# Nanobody substitutions against RspR

The target is the HTH-type transcriptional repressor RspR from Spirochaetales.

Target sequence: MKPGQFLSEQSVCEQLGLSRTPIREAFSKLANEMLVIIYPQVGTCVAPIRQELVQEARYTRWLLECGIIKKVVEQRTEEDVRWLQWSLDCQKDIVASGDSERFLEFDNEFHKKFFEISRMTLTRSLVQGLLVHFDRVRLLYLQDMDWNRTIREHTILLDAIKTYDAETAYKALDVHLGRVLTDMDILSKRYPQYFKA

Starting nanobody, numbered sequentially: EVQLVESGGGVVQPGGSLRLSCAASGSGIDPLFMYWYRQAAGIERELIATISLSSRAKYVDSVKGRFTISRDNSENTMYLQMNSLRAEDTGLYYCAADIIYPGDIRLYWGQGTLVTVSS

Backbone model:
């Protein structure tokens, strides 16, 4: 769903084969997470991307992931490394096939694994509603994305984890997570209809 | 502008030693992994040694025990100490590095330095 798109409860109920009660509850949850705007007597609209929410989500993700990366480097097992390598190999194949939505799924699971390795899974689940605002920009970026750059960044990060190099892992992760702010400036100028200035 | 410049190549007899250097230059650069590659005539470049920012090294089997990679992060310079050189070590030696430069990580290459091992 693109920012600014209107949704109707009746249309969504018809498409999904559900009654209005679960759909209204879903819309209420989405509005509570600032992903849609409910206009009484008008309809529900997919919220524009708010730059301040993206900045907050990125800063939170930066704090958490960079804060745990030393624990990831120290606590990773060989099984964890094999899993991360498998994920990266899949990401390379997905880039070759051009399936950008599937790439985002594998990218998210790759980063989520760091929380599993460091035993911070409850923390990850508690901030999911905020982190989704970061993912909204990632989705737009995937349409215009140099996927080979992301693969290089993940490769460097995994190599640093393999070699127990926490400083390299930190620096690579910092650059990786920082790109959304630069891309947001470019995307807001190219697609002003998606952003709330 | 980011540049990698190799030096220290030359002609040496079998059993001899050479020390290669690679200096990374540019305003605001931050080299991460650094690499030595070698290319013999008619063969593709092969990676022979890798060094991380914390100076953890990896080598291919053909150079283990004879070559030592090291780095000086204060000067953004990497070295390759090559001992017990053999004729098959002859080739063009390239420096490469993953370098952070204004919010991006890219792989940069040097132009190469020639090592000739001959009697």
């Amino acid at each position: 769903m693109k920012p600014g798109q209107f949704l109707s409860e009746q249309s969504v109920c018809e498409q999904l084969g559900l009654s209005r009660t679960p759909i209204r509850e879903a819309f209420s949850k989405l509005a509570n997470e600032m992903l849609v705007i409910i206009y009484p007597q008008v309809g529900t609209c997919v919220a524009p991307i708010r730059q301040e929410l993206v900045q907050e989500a990125r800063y939170t993700r930066w704090l958490l992931e960079c804060g745990i990366i030393k624990k990831v480097v120290e606590q990773r097992t060989e099984e964890d490394v094999r899993w991360l390598q498998w994920s990266l190999d899949c990401q390379k194949d997905i880039v070759a096939s051009g399936d950008s939505e599937r790439f985002l799924e594998f990218d998210n699971e790759f980063h989520k694994k760091f929380f599993e390795i460091s035993r911070m899974t409850l923390t990850r689940s508690l901030v999911q509603g905020l982190l989704v605002h970061f993912d909204r920009v990632r989705l737009l970026y995937l349409q215009d994305m140099d996927w080979n750059r992301t693969i290089r960044e993940h490769t460097i990060l995994l190599d640093a984890i393999k070699t127990y190099d926490a400083e390299t892992a930190y620096k690579a992760l910092d650059v990786h997570l920082g790109r959304v702010l630069t891309d947001m400036d470019i995307l807001s100028k190219r697609y002003p209809q998606y952003f709330k200035a | 502008e980011v540049q990698l410049v190799e030096s220290g190549g030359g002609v040496v007899q079998p059993g001899g030693s050479l020390r290669l250097s690679c200096a990374a230059s540019g305003s605001g650069i931050d080299p991460l992994f650094m690499y030595w590659y070698r290319q013999a005539a008619g063969i593709e470049r092969e990676l022979i040694a890798t060094i991380s920012l914390s100076s953890r090294a990896k080598y291919v089997d053909s150079v283990k025990g004879r070559f030592t990679i090291s780095r000086d992060n204060s000067e953004n310079t990497m070295y390759l100490q090559m001992n017990s050189l053999r004729a098959e070590d002859t080739g063009l030696y390239y420096c490469a590095a993953d370098i952070i430069y204004p919010g991006d990580i890219r792989l940069y290459w040097g132009q190469g330095t020639l090592v000739t091992v001959s009697s």

All structures and binding effects here are computed, and none has been measured in the laboratory.

## Asp30Glu

With Asp30Glu in CDR1, predicted affinity rises over the starting design. Both acids lie against target Lys171 and form a salt bridge with it, so the extra methylene may simply give a more comfortable reach. Binder Leu32 shifts from target Thr168 to Ala172, and binder Ile105 leaves target Ile156. This mutant becomes the incumbent, the design that the next substitutions are made on and compared with.

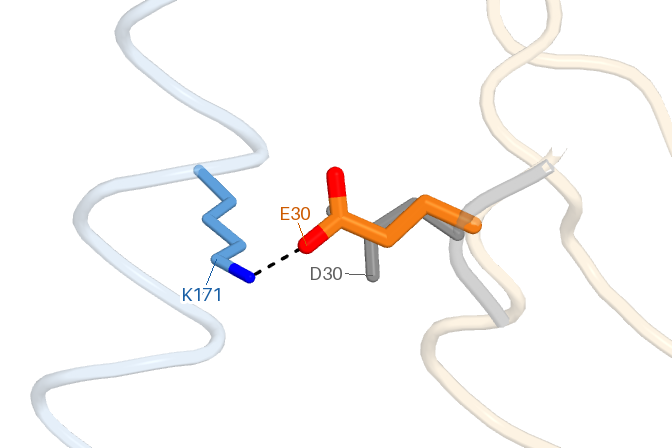
Asp30Glu beside target Lys171, with the old side chain gray, the new one orange and the target blue. These views use one predicted model apiece and draw its polar contacts as dashes; the text counts only contacts that most of the models share.

## Ser54Arg + Gly103Gln

Ser54Arg + Gly103Gln makes the modelled interaction stronger. In CDR2, Arg54 keeps the backbone hydrogen bond to target Asp165 and trades serine's side-chain bond for packing against target Asp165 and Glu167, acids that plausibly suit its charge. Position 103 in CDR3 only grazes the target before and after. The contacts point toward position 54, but neither substitution is isolated. Both are carried forward.

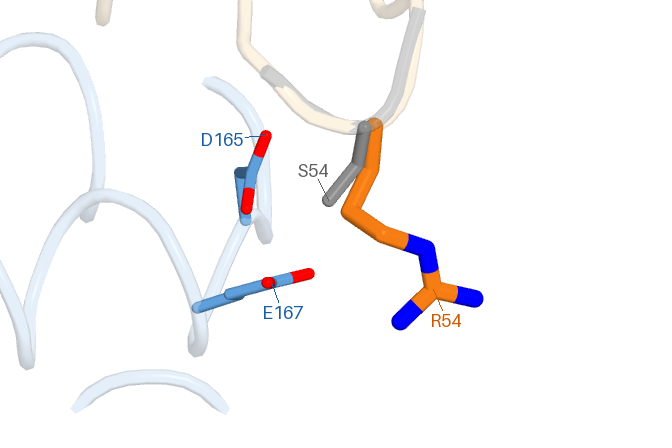
Ser54Arg with target Asp165 and Glu167.

## Lys58Gln + Gln103Gly

Lys58Gln + Gln103Gly is predicted to be harmless but brings no gain. Either side chain at CDR2 position 58 rests on target Thr163, and either residue at 103 just brushes target Val175. Unless their effects cancel, neither substitution matters much. The incumbent stays.

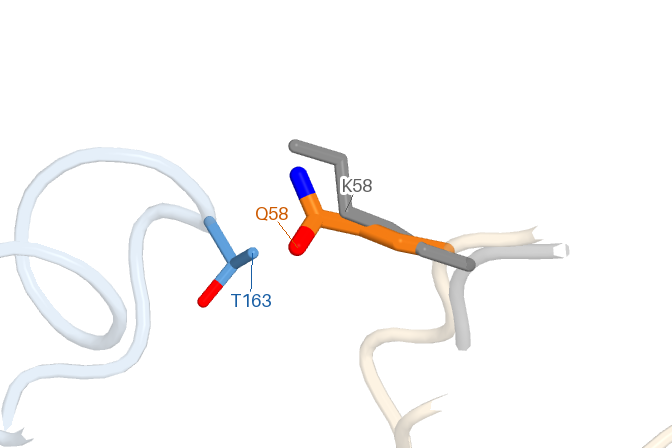
Lys58Gln next to target Thr163.

## Asp98Glu

Predicted affinity falls with Asp98Glu in CDR3. Glutamate still touches target Ile156 but loses aspartate's salt bridge to target Arg152. Hydrogen bonds from binder Tyr35 to target Arg152 and from binder Arg56 to the target Tyr164 backbone also go, although the backbone of binder Ile105 gains one to Arg152. Since the charge is unchanged, the longer chain probably disturbs the local geometry. Asp98 is kept.

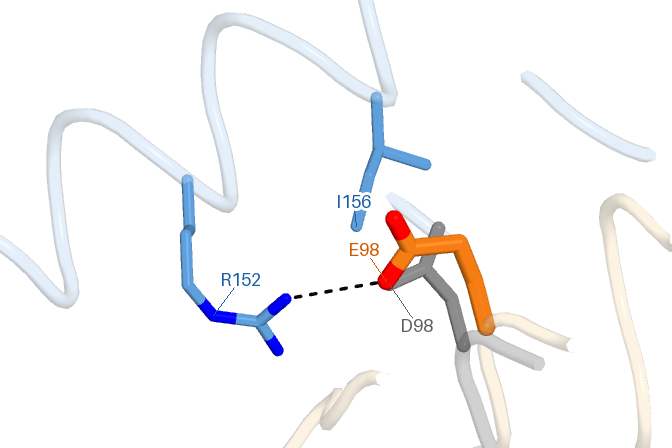
Asp98Glu with target Arg152 and Ile156.

## Phe33Asn + Leu53Asp

Phe33Asn + Leu53Asp is predicted to be very harmful and is dropped. In the incumbent, Phe33 of CDR1 sits against target Ile156, Asp159, Ala160 and Thr168, while Leu53 of CDR2 lies along target Glu167 and Lys171. The mutant cannot be placed reliably. Lost nonpolar packing is a likely cause, as is a new acid near the target's Asp165 and Glu167.

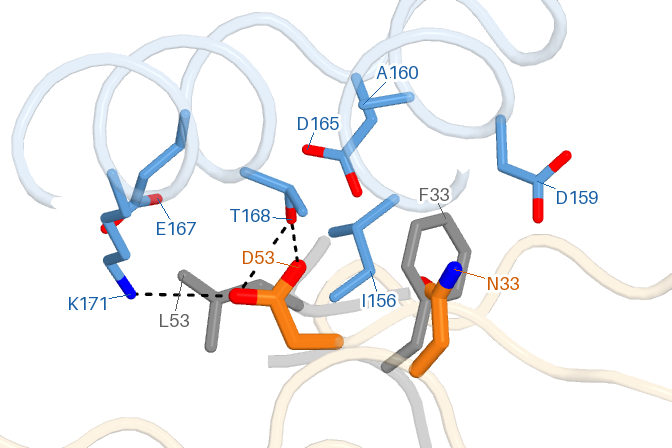
Phe33Asn + Leu53Asp among target Ile156, Asp159, Ala160, Asp165, Glu167, Thr168 and Lys171.

## Ser52Arg + Ile100Thr

The modelled interaction gets much weaker with Ser52Arg + Ile100Thr. Binder Ser52 hydrogen-bonds to target Asp165 in the incumbent, and binder Ile100 covers target Val175. Arginine may be too bulky for the serine's place, and threonine offers less nonpolar surface, but the mutant's pose is too uncertain to confirm either idea. Neither is kept.

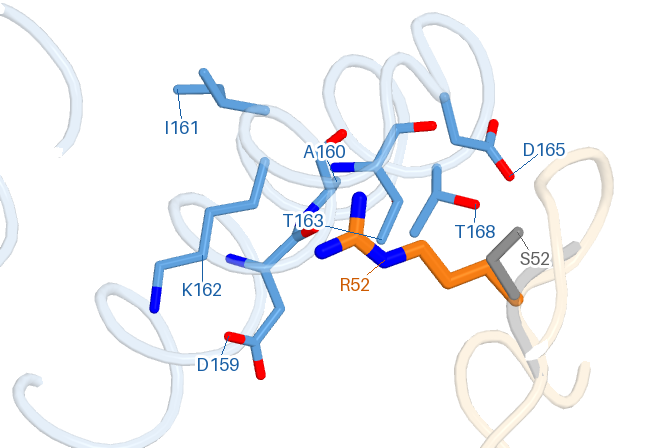
Ser52Arg laid onto the incumbent's pose, with target Asp159 to Thr163, Asp165 and Thr168.

## Leu32Val + Asp104Val

Leu32Val + Asp104Val sharply lowers predicted affinity, so the incumbent stands. Binder Leu32 reaches target Lys171 and Ala172, and binder Asp104 forms a salt bridge with target Arg149, despite lying near target Glu153. The valines shorten the first side chain and remove the second's charge. Either could account for the loss, and no dependable complex emerges.

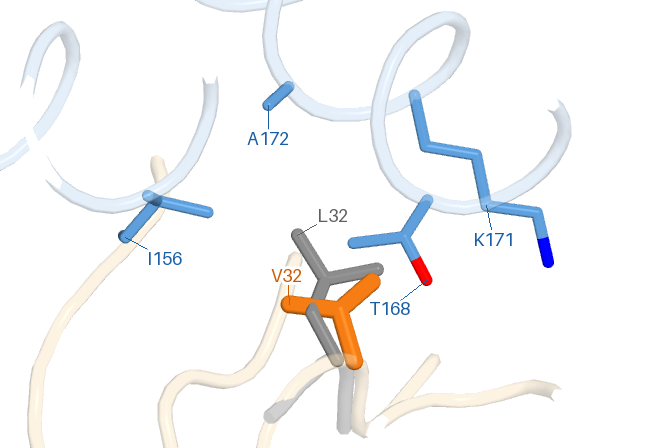
Leu32Val with target Ile156, Thr168, Lys171 and Ala172.

## Phe33Trp

On its own, Phe33Trp makes the modelled interaction far weaker. Phenylalanine fits among target Ile156, Asp159, Ala160 and Thr168, whereas the tryptophan mutant has no clear binding mode. This suggests a site too tight for the larger ring. Phe33 stays.

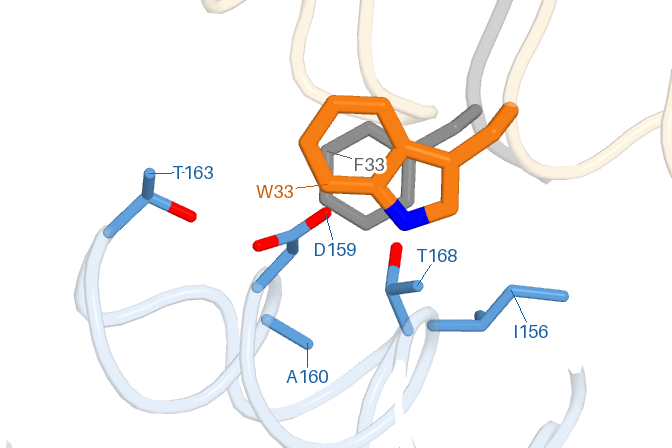
Phe33Trp amid target Ile156, Asp159, Ala160, Thr163 and Thr168.

## Leu53His + Arg54Tyr

Predicted affinity falls steeply with Leu53His + Arg54Tyr, and the pair is set aside. Both incumbent residues bond through their backbones to target Asp165 and lean on target Glu167. Two adjacent rings may disrupt this stretch of CDR2, though the mutant gives no trustworthy structure to check.

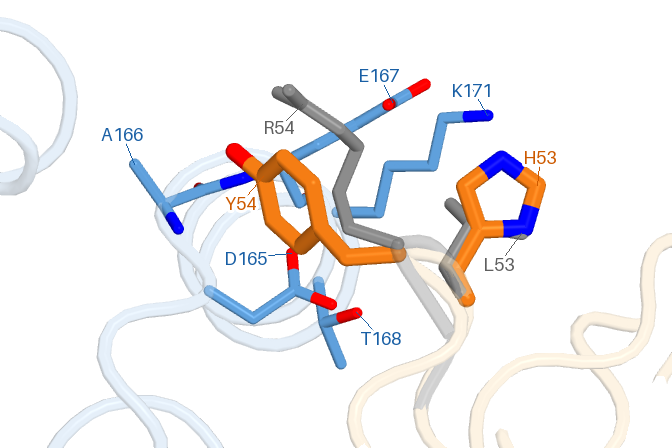
Leu53His + Arg54Tyr overlaid on the incumbent's pose, with target Asp165 to Thr168 and Lys171.

## Leu53Tyr + Arg56Gln

Leu53Tyr + Arg56Gln is predicted to be strongly harmful. Along with Leu53, it replaces a CDR2 arginine that hydrogen-bonds to the backbone of target Thr163 and Tyr164, which the shorter glutamine might not reach. The new contacts are uncertain, and the two effects cannot be separated. The incumbent is unchanged.

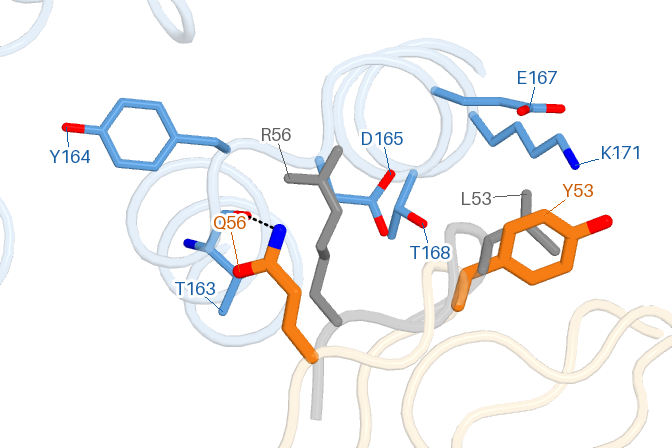
Leu53Tyr + Arg56Gln with target Thr163 to Asp165, Glu167, Thr168 and Lys171.

## Glu30Arg + Leu53Phe

With Glu30Arg + Leu53Phe, the modelled interaction weakens greatly. Binder Glu30 only skims target Lys171 in this incumbent, but arginine would bring like charges together there. Phenylalanine keeps position 53 nonpolar while changing its shape. Either might interfere, and the mutant has no well-defined placement. Both are discarded.

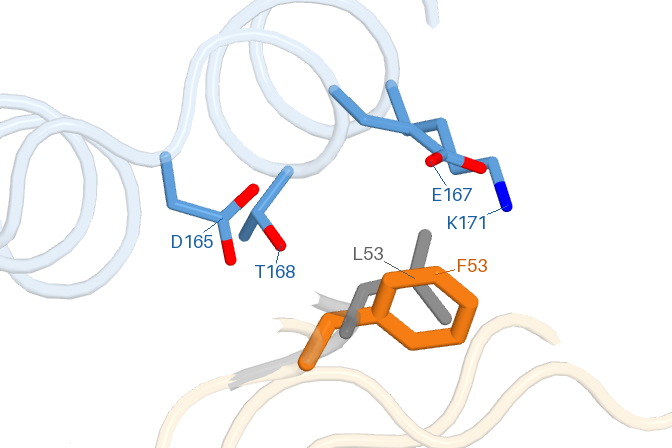
Leu53Phe near target Asp165, Glu167, Thr168 and Lys171.

## Glu30Tyr + Leu53Tyr

Glu30Tyr + Leu53Tyr brings a large fall in predicted affinity and is not adopted. Tyr30 settles against target Lys171, while binder positions 32 and 53 both lose contact with that lysine. Tyr53 still meets target Asp165 and Glu167 but lacks the backbone hydrogen bond to target Thr168, and binder Arg56 loses its bond to target Tyr164. The rings appear to unsettle the fit of both loops.

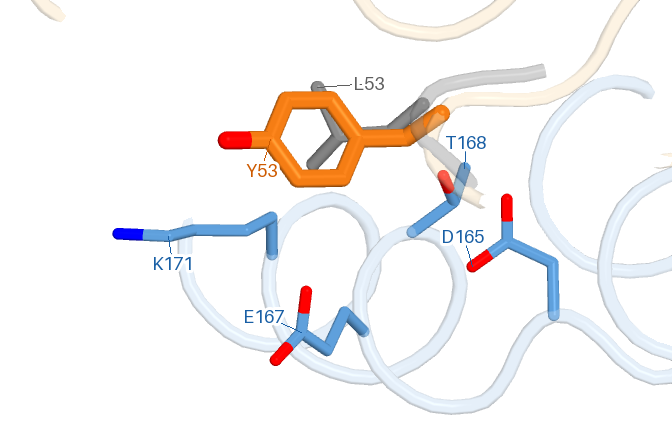
Leu53Tyr with target Asp165, Glu167, Thr168 and Lys171.

## Ile105Val

Predicted affinity holds about level with Ile105Val in CDR3. The smaller side chain keeps target Ile156 and Val175, gives up target Ala172 and picks up target Glu153. Either branched nonpolar residue seems adequate, and the incumbent retains Ile105.

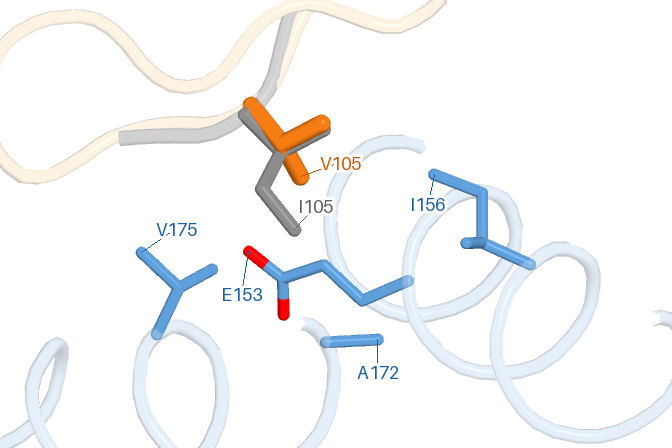
Ile105Val with target Glu153, Ile156, Ala172 and Val175.

## Arg54Leu + Pro102Arg

The modelled interaction gets stronger with Arg54Leu + Pro102Arg. Leu54 makes the same contacts with target Asp165 and Glu167 as arginine, so a positive charge seems unnecessary there. Position 102 in CDR3 has no consistent partner in either design. Binder Ile100 gains target Lys171, and binder Arg56 loses its bond to target Tyr164. These contacts do not clearly explain the gain or assign it to either substitution. This mutant becomes the incumbent.

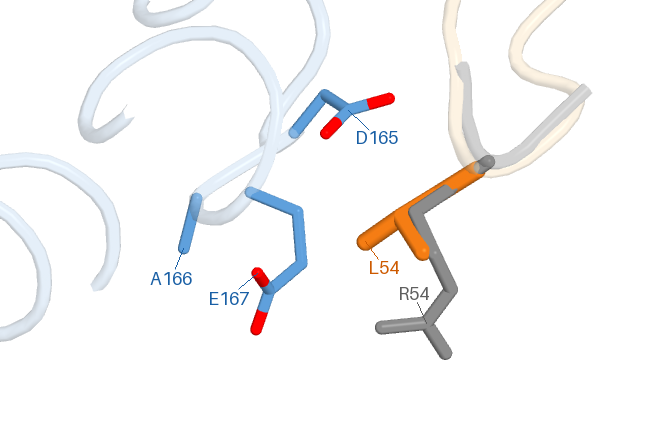
Arg54Leu beside target Asp165, Ala166 and Glu167.

## Leu53His

Leu53His alone is predicted to be very harmful. Leucine's backbone hydrogen bonds to target Asp165 and Thr168, and its packing against target Glu167 and Lys171, give way to glancing contact at most. Binder Ser52 also loses its bond to Asp165, and binder Leu32 slips from target Lys171 and Ala172 to Thr168. Leu53, which is retained, apparently helps seat its neighbours.

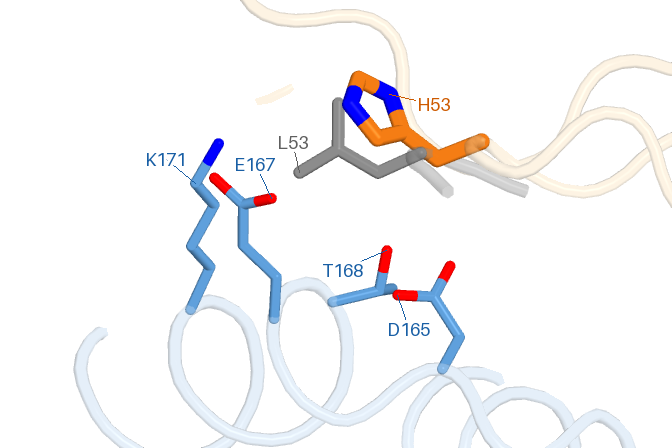
Leu53His with target Asp165, Glu167, Thr168 and Lys171.

## Leu53Asn

Leu53Asn leaves the modelled interaction much weaker and is dropped. Asparagine only grazes target Asp165 and Thr168, binder Ser52 comes away from Asp165, and binder Leu32 loses target Ala172. Asparagine is close to leucine in shape but polar, which suggests that nonpolar packing holds the backbone hydrogen bonds in place.

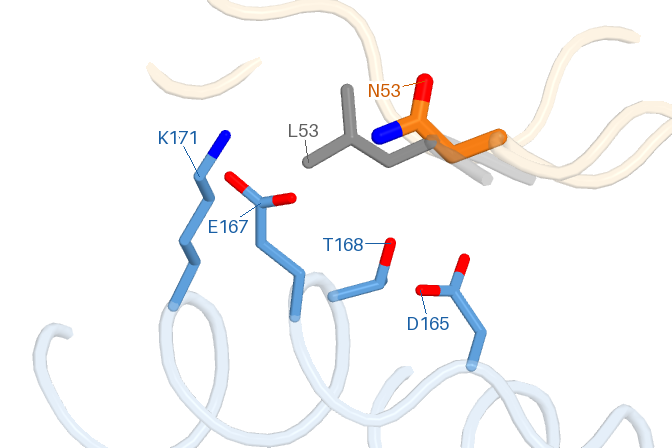
Leu53Asn facing target Asp165, Glu167, Thr168 and Lys171.

## Leu32Asn + Leu54Asp

Predicted affinity falls far below the incumbent's with Leu32Asn + Leu54Asp. No convincing pose results, so the reasons are inferred from the old contacts. Asn32 puts a polar group where leucine meets target Lys171 and Ala172, and Asp54 puts an acid beside target Asp165 and Glu167. Neither is carried forward.

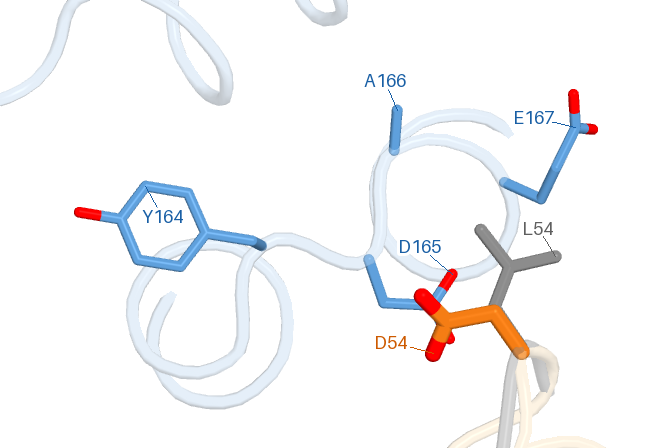
Leu54Asp superimposed on the incumbent's pose, with target Tyr164 to Glu167.

## Asp30Glu + Ser54Leu + Pro102Arg + Gly103Gln

The best design overall carries these four substitutions. Its predicted affinity is far above that of the start, and its interface is modelled with confidence.

Final sequence: EVQLVESGGGVVQPGGSLRLSCAASGSGIEPLFMYWYRQAAGIERELIATISLLSRAKYVDSVKGRFTISRDNSENTMYLQMNSLRAEDTGLYYCAADIIYRQDIRLYWGQGTLVTVSS

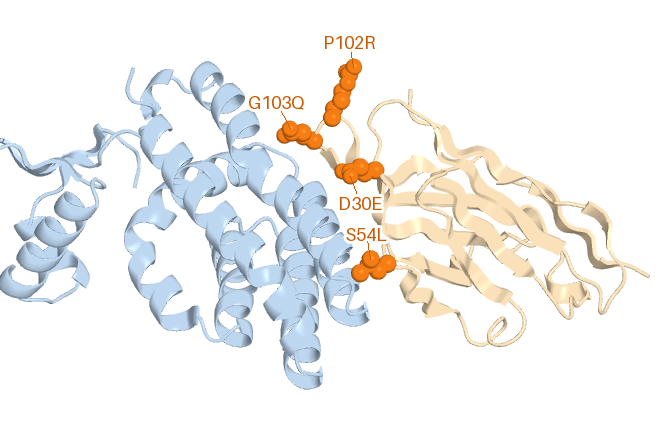
The whole final complex, with the target pale blue, the binder pale orange and side chains that differ from the start as orange spheres.

## What RspR wants from a binder

The predictions favor closely fitted nonpolar side chains against the target's helical surface from Ile156 to Val175. The clearest cases are binder Phe33, where tryptophan is predicted to be very harmful, and Leu53, where histidine and asparagine are too. Every paired mutant that replaces Leu53 also fares badly. Binder Leu32, Ile100 and Ile105 extend this packing, although the first two are changed only in pairs, and valine serves about equally at 105.

Among polar contacts, the models favor aspartate over glutamate at binder position 98, where it joins binder Tyr35 in holding target Arg152. The best design also pairs binder Glu30 with target Lys171 and binder Asp104 with target Arg149, while Ser52 and the CDR2 backbone hydrogen-bond to target Asp165. Binder position 54 accepts leucine or arginine, and positions 58, 102 and 103 appear to allow variation.

The predictions argue against enlarging Phe33, replacing Leu53 or lengthening Asp98. On the weaker evidence of paired substitutions, they also discourage bulk at binder position 52, a smaller or polar residue at 32, and acids facing target Asp165 and Glu167.